# Refining a minibinder against a Mucilaginibacter uracil-DNA glycosylase-like protein

The starting design was a helical, 63-residue minibinder set against a uracil-DNA glycosylase-like domain-containing protein from Mucilaginibacter. All structures and binding changes described here came from computation, and none was checked by measurement.

Target sequence: MTKKAFKPIIDSSARILILGSMPGEQSLTEQQYYANKRNAFWQIMFDVFNAGKHLTDYQDKTNLLRRNDIGLWDVFASCEREGSLDVNIRNGMVNDFETLFKTHPQIRLILFNGSTSYKSFKKQMALTSDMLYGVMPSTSPANTVAYQIKLTAWSAALKQF

Starting binder: MVTEEDLKKLEKYVRELVAIQIKSPNGNGIDKEKVKFLIKEIRKLSGDSEYKEFLDEVEKRLL

The predicted pose of the binder on its target:
């Protein structure tokens, strides 16, 4: 069964683009980025950009990203996947990043949410020498100690500018 | 198992490693001995579990 990823959440002013590989099962079901409540992504965004204040409404979450010049997408536009594991992605079709970068010329930093997104991206795309990027610890569920280190890494990257 | 002091060290080293990887994503012109030290200490302090994939990728790209 072919799975389809989402349109990007991004304004032309975006400075940082965050890339996962493909939405997880819960995200596909709810048609929302990072819908699994055990995923740390949104809590990290709240801690970095919203003074730790939790947002429950999805439009408020996506508006938080837009206001802070953060774009959000995935590497694959579509794929075949057995179960929910990213390691099982087969026959992936990569999103049109050439067009995205052309229409969003303010992007200077790409943050890969986990190594799978980076490895998949670099197989298909060459980055110009003036594009910065980092591979981040995956936002998958973790205990309190693990969260603090994920938050430290993501915060450092998101506040480089 | 992380003590409060070890957590502070871990946070410091993670911030340093992230800054290096972003400013020099292909490893050009970096202090490789510093990166080796940071990766080694982060593995030790974190227990090398959930962060193994992240650290392995950074090591591969920079070293």
């Amino acid at each position: 069964m072919t799975k389809k990823a989402f349109k990007p959440i991004i304004d032309s002013s975006a400075r940082i683009l965050i890339l996962g590989s493909m939405p997880g099962e819960q995200s596909l079901t709810e048609q929302q980025y990072y819908a699994n409540k055990r995923n740390a992504f949104w809590q990290i965004m709240f801690d970095v950009f919203n003074a730790g204040k939790h947002l429950t409404d999805y439009q408020d979450k996506t508006n938080l990203l837009r206001r802070n010049d953060i774009g959000l997408w995935d590497v694959f536009a579509s794929c075949e996947r057995e179960g929910s594991l990213d390691v099982n992605i087969r026959n992936g079709m990569v999103n049109d990043f050439e067009t995205l970068f052309k229409t969003h010329p303010q992007i200077r930093l790409i943050l890969f949410n986990g190594s799978t997104s980076y490895k998949s991206f670099k197989k298909q795309m060459a980055l110009t020498s003036d594009m910065l990027y980092g591979v981040m610890p995956s936002t998958s569920p973790a205990n309190t100690v693990a969260y603090q280190i994920k938050l430290t890494a993501w915060s450092a990257a998101l506040k480089q500018f | 198992m992380v003590t409060e002091e070890d957590l502070k060290k871990l946070e410091k080293y993670v911030r340093e490693l992230v800054a290096i990887q972003i400013k020099s994503p292909n490893g050009n012109g970096i202090d490789k001995e510093k990166v080796k030290f940071l990766i080694k200490e982060i593995r030790k302090l974190s227990g090398d579990s959930e962060y193994k994939e992240f650290l392995d990728e950074v090591e591969k790209r920079l070293l």

The binder's first helix lay along the target's helical stretch from I149 to Q160. Its third helix covered target V135, M136 and P137 and reached S115 and Y118, while a binder loop met Y133. Throughout, residues numbered above 100 are the target's, and the rest are the binder's.

## Design 1: L10→Y/R61→F

L10 rested on target I149, and R61 on Y118, Y133 and V135. Per the model, the pair probably lowered affinity, so the start remained the running best.

Y10 still met I149, but F61 lost V135, and the hydrogen bond from N26 to Y133 disappeared. A rigid ring may have suited this site less than flexible arginine, though the mutations were not separated.

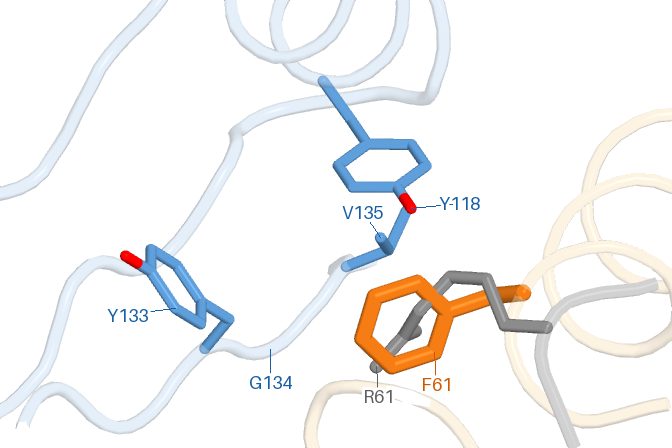
R61→F beside target Y118, Y133 and V135, with the old side chain gray, the new one orange and target residues blue. The close-ups each come from a single predicted structure, whose polar contacts are dashed; the text goes by what most predictions agree on, which may be fewer bonds.

## Design 2: R15→K/P25→A/E57→R

R15 lay against target T152 and A156, P25 against Y133, and E57 against S115, Y118 and V135. These mutations strongly disfavored predicted binding and were dropped.

The variant could not be placed reliably on the target. Arginine at 57 might have been repelled by nearby K119 and K122, but that is conjecture.

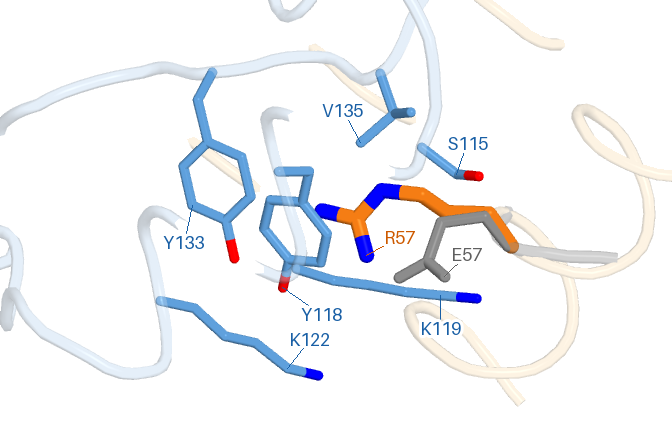
E57→R near target Y118, K119 and K122, with the variant laid onto the earlier design's pose.

## Design 3: Y51→W/E53→Y

Y51 contacted target P137 and I149, while E53 hydrogen-bonded to S115. Predicted binding strength seemed higher than for the running best, and both mutations were carried forward.

W51 kept the old contacts and added V145, whereas Y53 only grazed S115. Binder D48 also gained hydrogen bonds to T144. The larger ring at 51 plausibly covered more nonpolar surface, although the gain belonged to the pair.

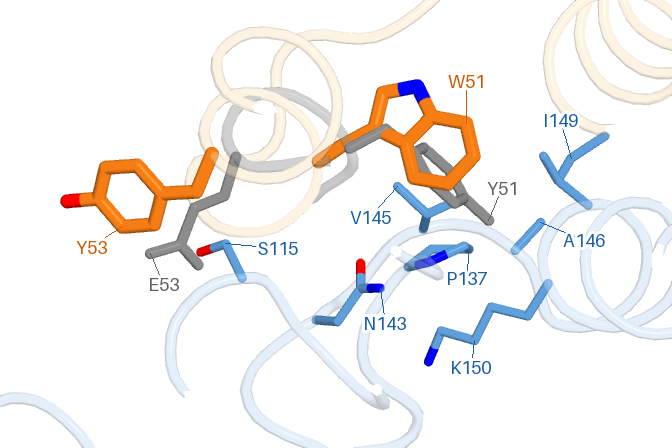
Y51→W/E53→Y with target S115, P137, V145 and I149.

## Design 4: A19→V/F54→W

A19 brushed target Q160, and F54 sat on V135, M136 and P137. The model suggested a boost in affinity, making this the running best.

V19 made only light contact. W54 preserved the packing and added a hydrogen bond to the V135 backbone, while E57 formed a salt bridge with K122. Unlike phenylalanine, tryptophan has a ring NH to donate, which may suit a strand offering both nonpolar surface and accessible backbone.

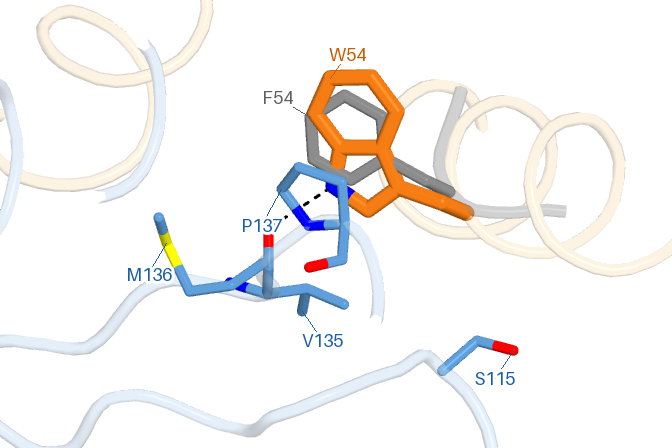
F54→W against target V135, M136 and P137.

## Design 5: L7→M/I22→R/R61→V

L7 skimmed target I149, I22 nestled against L109, A157 and Q160, and R61 met Y118 and Y133. The combination heavily disfavored computed binding and was discarded.

M7 packed on I149, V61 retained both tyrosines, and R22 hydrogen-bonded to the A157 backbone while losing Q160. The contacts explain little of so large a drop, though a charge beside nonpolar L109 may have been costly.

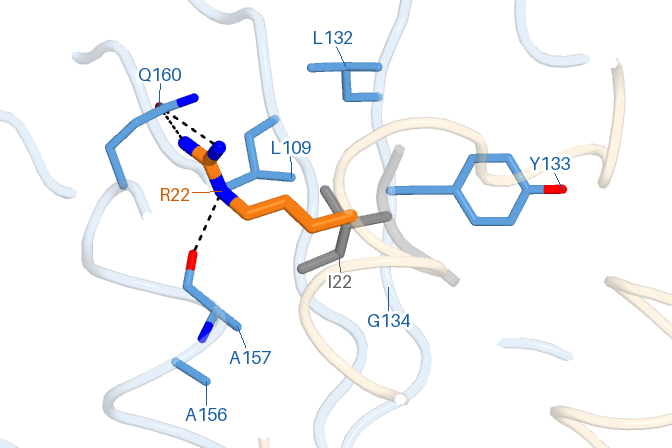
I22→R among target L109, A157 and Q160.

## Design 6: E11→I/Q21→R/W51→F/E57→D

E11 touched target Q148, I149 and T152, Q21 hydrogen-bonded to the V135 backbone, and W51 covered P137, V145 and I149. E57 lay on S115, Y118, K119 and V135 and paired with K122. Modelled binding seemed far weaker than for the running best, which stood.

I11 and F51 kept their partners, but R21 bonded to the Y133 backbone instead. The shorter D57 lost the salt bridge and most packing, and W54 slipped off M136 and P137. Together, these shifts probably loosened the hold on the strand.

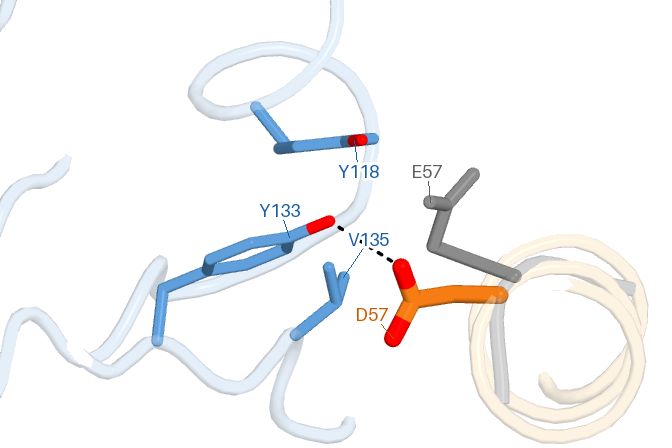
E57→D near target Y118, Y133 and V135, with the old binder laid onto the new pose.

## Design 7: V18→L/E50→Q/E57→D

V18 fitted against target M136, A153, A156 and A157, E50 touched A142 and N143, and E57 reached the region around Y118 and K122. By the model's account, affinity probably fell sharply, and nothing was kept.

L18 lost A156, Q50 made only glancing contacts, and D57 again lacked the salt bridge. Alanines let helices approach closely, so leucine may have been too bulky, although aspartate's short reach was also a candidate.

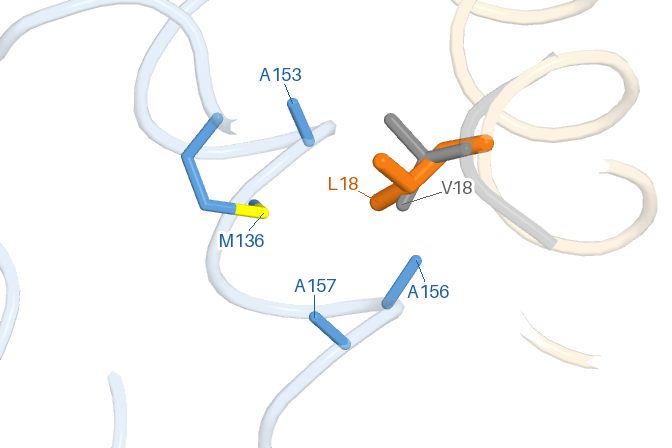
V18→L facing target M136, A153, A156 and A157.

## Design 8: L7→F/E11→K/N26→R

L7 and N26 only grazed target I149 and Y133 respectively, while E11 lay on Q148, I149 and T152. This set favored predicted binding and became the running best.

F7 spread across A146, Q148 and I149, K11 kept only I149, and R26 hydrogen-bonded to the T128 backbone. Larger side chains at opposite ends of the first helix probably reached underused surface, but their individual shares were unresolved.

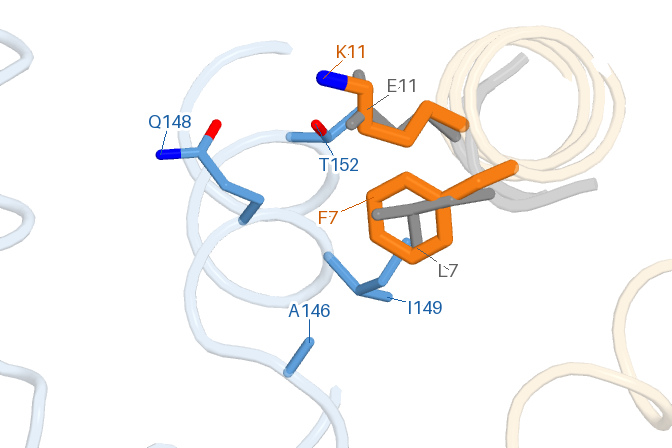
E11→K/L7→F beside target A146, Q148, I149 and T152.

## Design 9: Q21→E/W51→L

Q21 touched target G134 and V135, bonding to the latter's backbone, and W51 covered P137, V145 and I149. Computed binding strength seemed level with the running best, which was retained.

E21 preserved the hydrogen bond, consistent with either side chain offering an oxygen to a backbone NH. L51 gave up P137, while R26 gained a bond to the M131 backbone, so gains and losses may have balanced.

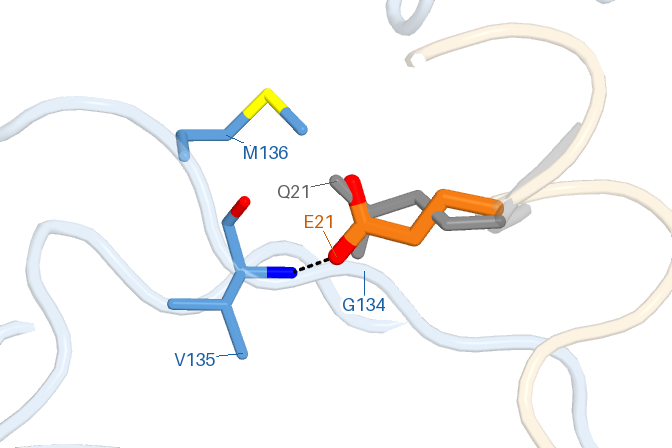
Q21→E alongside target G134, V135 and M136.

## Design 10: F7→T/V18→Q/I22→V

F7 lay over target A146, Q148 and I149, V18 over M136 and the alanines at 153, 156 and 157, and I22 over L109, L111 and A157. Per the model, these mutations probably cut affinity steeply, and they were set aside.

T7 had no lasting contact, and V22 traded L111 for Q160. Q18 hydrogen-bonded to the A153 backbone but lost its other partners. That bond was probably poor compensation for the lost nonpolar packing.

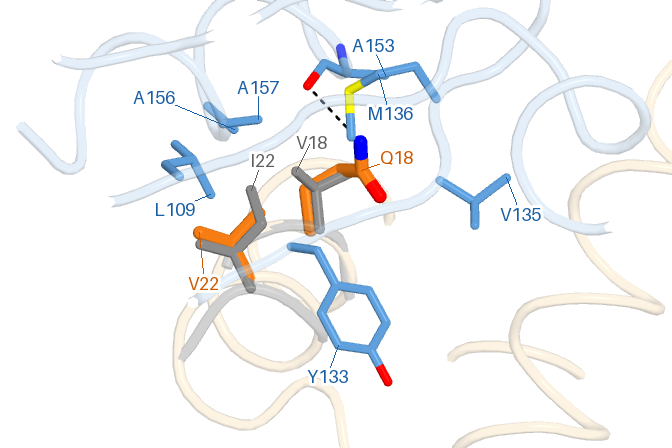
I22→V/V18→Q near target L109, M136, A153 and A157.

## Design 11: V14→F/E57→Q/V58→A/R61→M

V14 sat on target A153, and V58 brushed V135. E57 contacted S115, Y118, K119 and V135, and R61 met Y118, Y133 and V135. The set strongly disfavored modelled binding, leaving the running best unchanged.

No dependable pose emerged. Phenylalanine might have overcrowded the close approach to A153, but no mutation could be singled out.

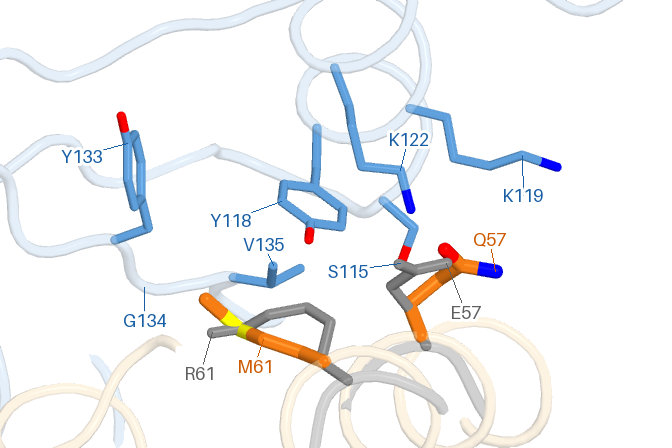
E57→Q/R61→M near target Y118, K119, Y133 and V135.

## Design 12: V19→A/I22→V/E50→P/W51→Y

V19 touched target Q160, I22 met L109, L111 and A157, E50 met A142 and N143, and W51 covered P137, V145 and I149. Predicted binding seemed weaker than for the running best, so the variant was dropped.

A19 scarcely reached Q160, V22 lost L111, Y51 lost P137, and P50 shifted to T144 and V145. Shrinking several side chains at once may have thinned the packing.

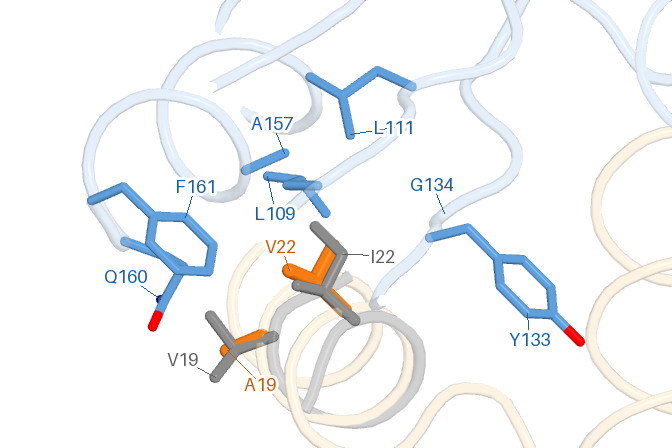
I22→V/V19→A with target L109, L111, A157 and Q160.

## Design 13: V18→Q/R26→L/E50→D/Y53→F

V18 occupied the target's alanine patch beside M136, R26 bonded to the T128 backbone, E50 touched A142 and N143, and Y53 skimmed S115. The model indicated a large loss of affinity, and none of these was adopted.

Q18 again bonded to the A153 backbone while losing M136 and A157. L26 lay on L127, T128 and S129 without a hydrogen bond, and D50 and F53 made only faint contact. The echo of design 10 suggested that a polar residue fits position 18 poorly.

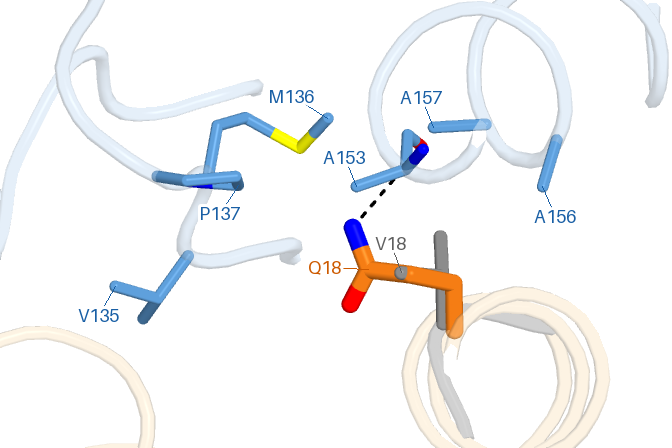
V18→Q facing target M136, A153, A156 and A157.

## Design 14: Q21→E/I22→V

Q21 bonded to the target's V135 backbone, and I22 rested on L109, L111 and A157. The pair disfavored computed binding and was not kept.

E21 held the bond, V22 exchanged L111 for Q160, and V18 lost M136. The contacts gave no clear cause, since L10 and V14 also gained packing on I149.

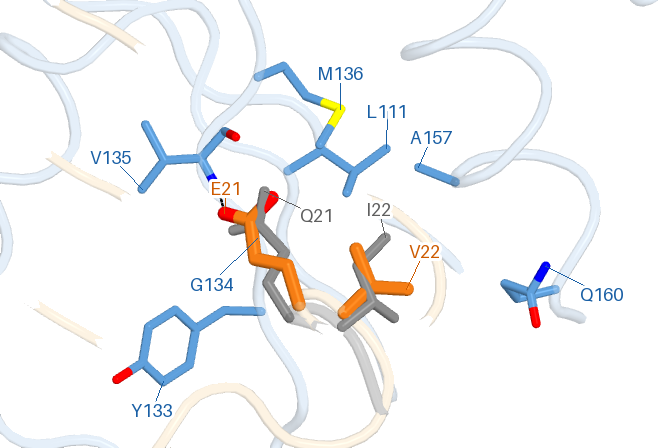
I22→V/Q21→E near target L111, V135, A157 and Q160.

## Design 15: Q21→E/I22→V/W51→L/E57→Q

Q21 and I22 began with the same contacts as in design 14. W51 covered target P137, V145 and I149, and E57 lay on S115, Y118, K119 and V135. Predicted binding strength seemed higher than for the running best, and all four mutations were carried forward.

E21 kept its backbone bond, and V22 met L109, A157 and Q160. L51 retained only V145, and Q57 just brushed K119, while L10 gained I149 and V14 gained I149 and T152. Smaller side chains may have let the helices settle differently. Since the subsets in designs 9 and 14 brought no predicted gain, the effect apparently depended on context.

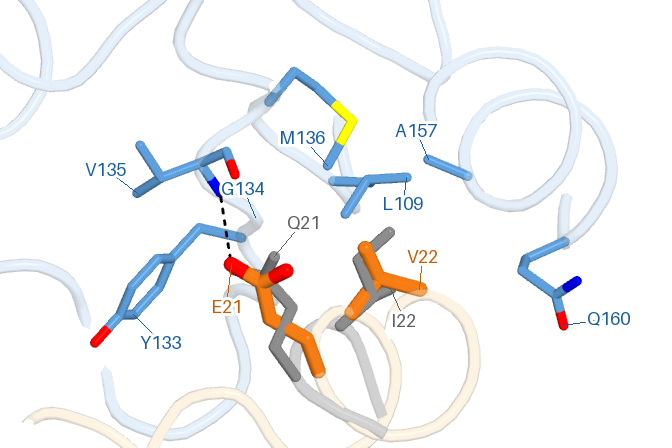
I22→V/Q21→E with target L109, G134, V135 and Q160.

## Design 16: F7→L/K11→E/D48→K

F7 rested on target Q148 and I149, K11 lightly touched those and T152, and D48 hydrogen-bonded to T144 and lay against V145. Per the model, these mutations probably reduced affinity, so the running best stood.

L7 only skimmed I149, E11 packed on Q148, and K48 had no stable partner. Losing the aromatic cover, the hydrogen bond or both could explain the decline.

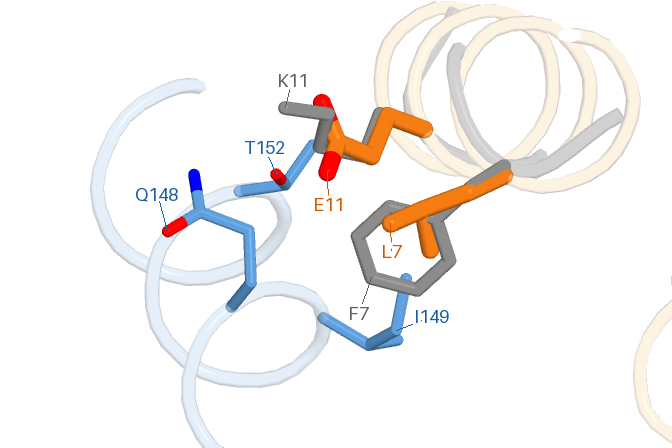
K11→E/F7→L beside target Q148, I149 and T152.

## What the target wants from a binder

Design 15 was the best overall, with a confidently modelled interface and far stronger predicted binding than the start.

Final binder: MVTEEDFKKLKKYVRELVVIEVKSPRGNGIDKEKVKFLIKEIRKLSGDSELKYWLDQVEKRLL

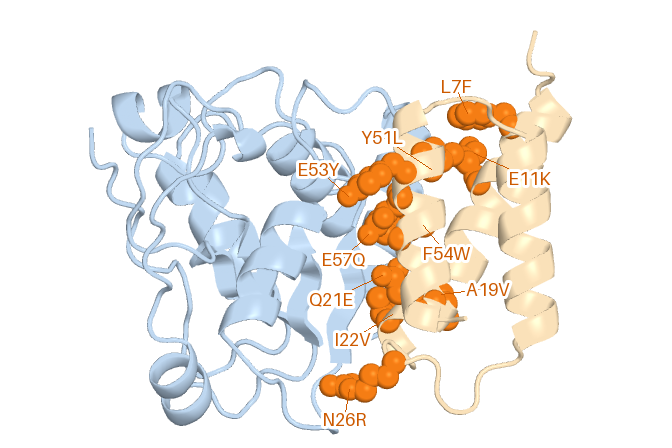
The final complex, with the target pale blue, the binder pale orange and side chains that differ from the start as orange spheres.

Along the binder's first helix, the predictions favor compact nonpolar side chains at 14, 18 and 22, facing target A153, A156, A157 and L109, with phenylalanine at 7 and leucine at 10 covering I149.

They also favor well-placed hydrogen bonds: glutamate or glutamine at 21 and tryptophan at 54 to the V135 backbone, arginine at 26 to the T128 and M131 backbone, and aspartate at 48 to T144. On the third helix, leucine or tryptophan at 51 covered V145, tyrosine at 53 ended up bonded to S115 and K119, and arginine at 61 lay on Y118.

The predictions argue against bulk at 14 or 18, glutamine at 18, arginine at 21 or 22, aspartate or arginine at 57, and replacing R61. Every mutation came with others, so these preferences remain inferences about combinations.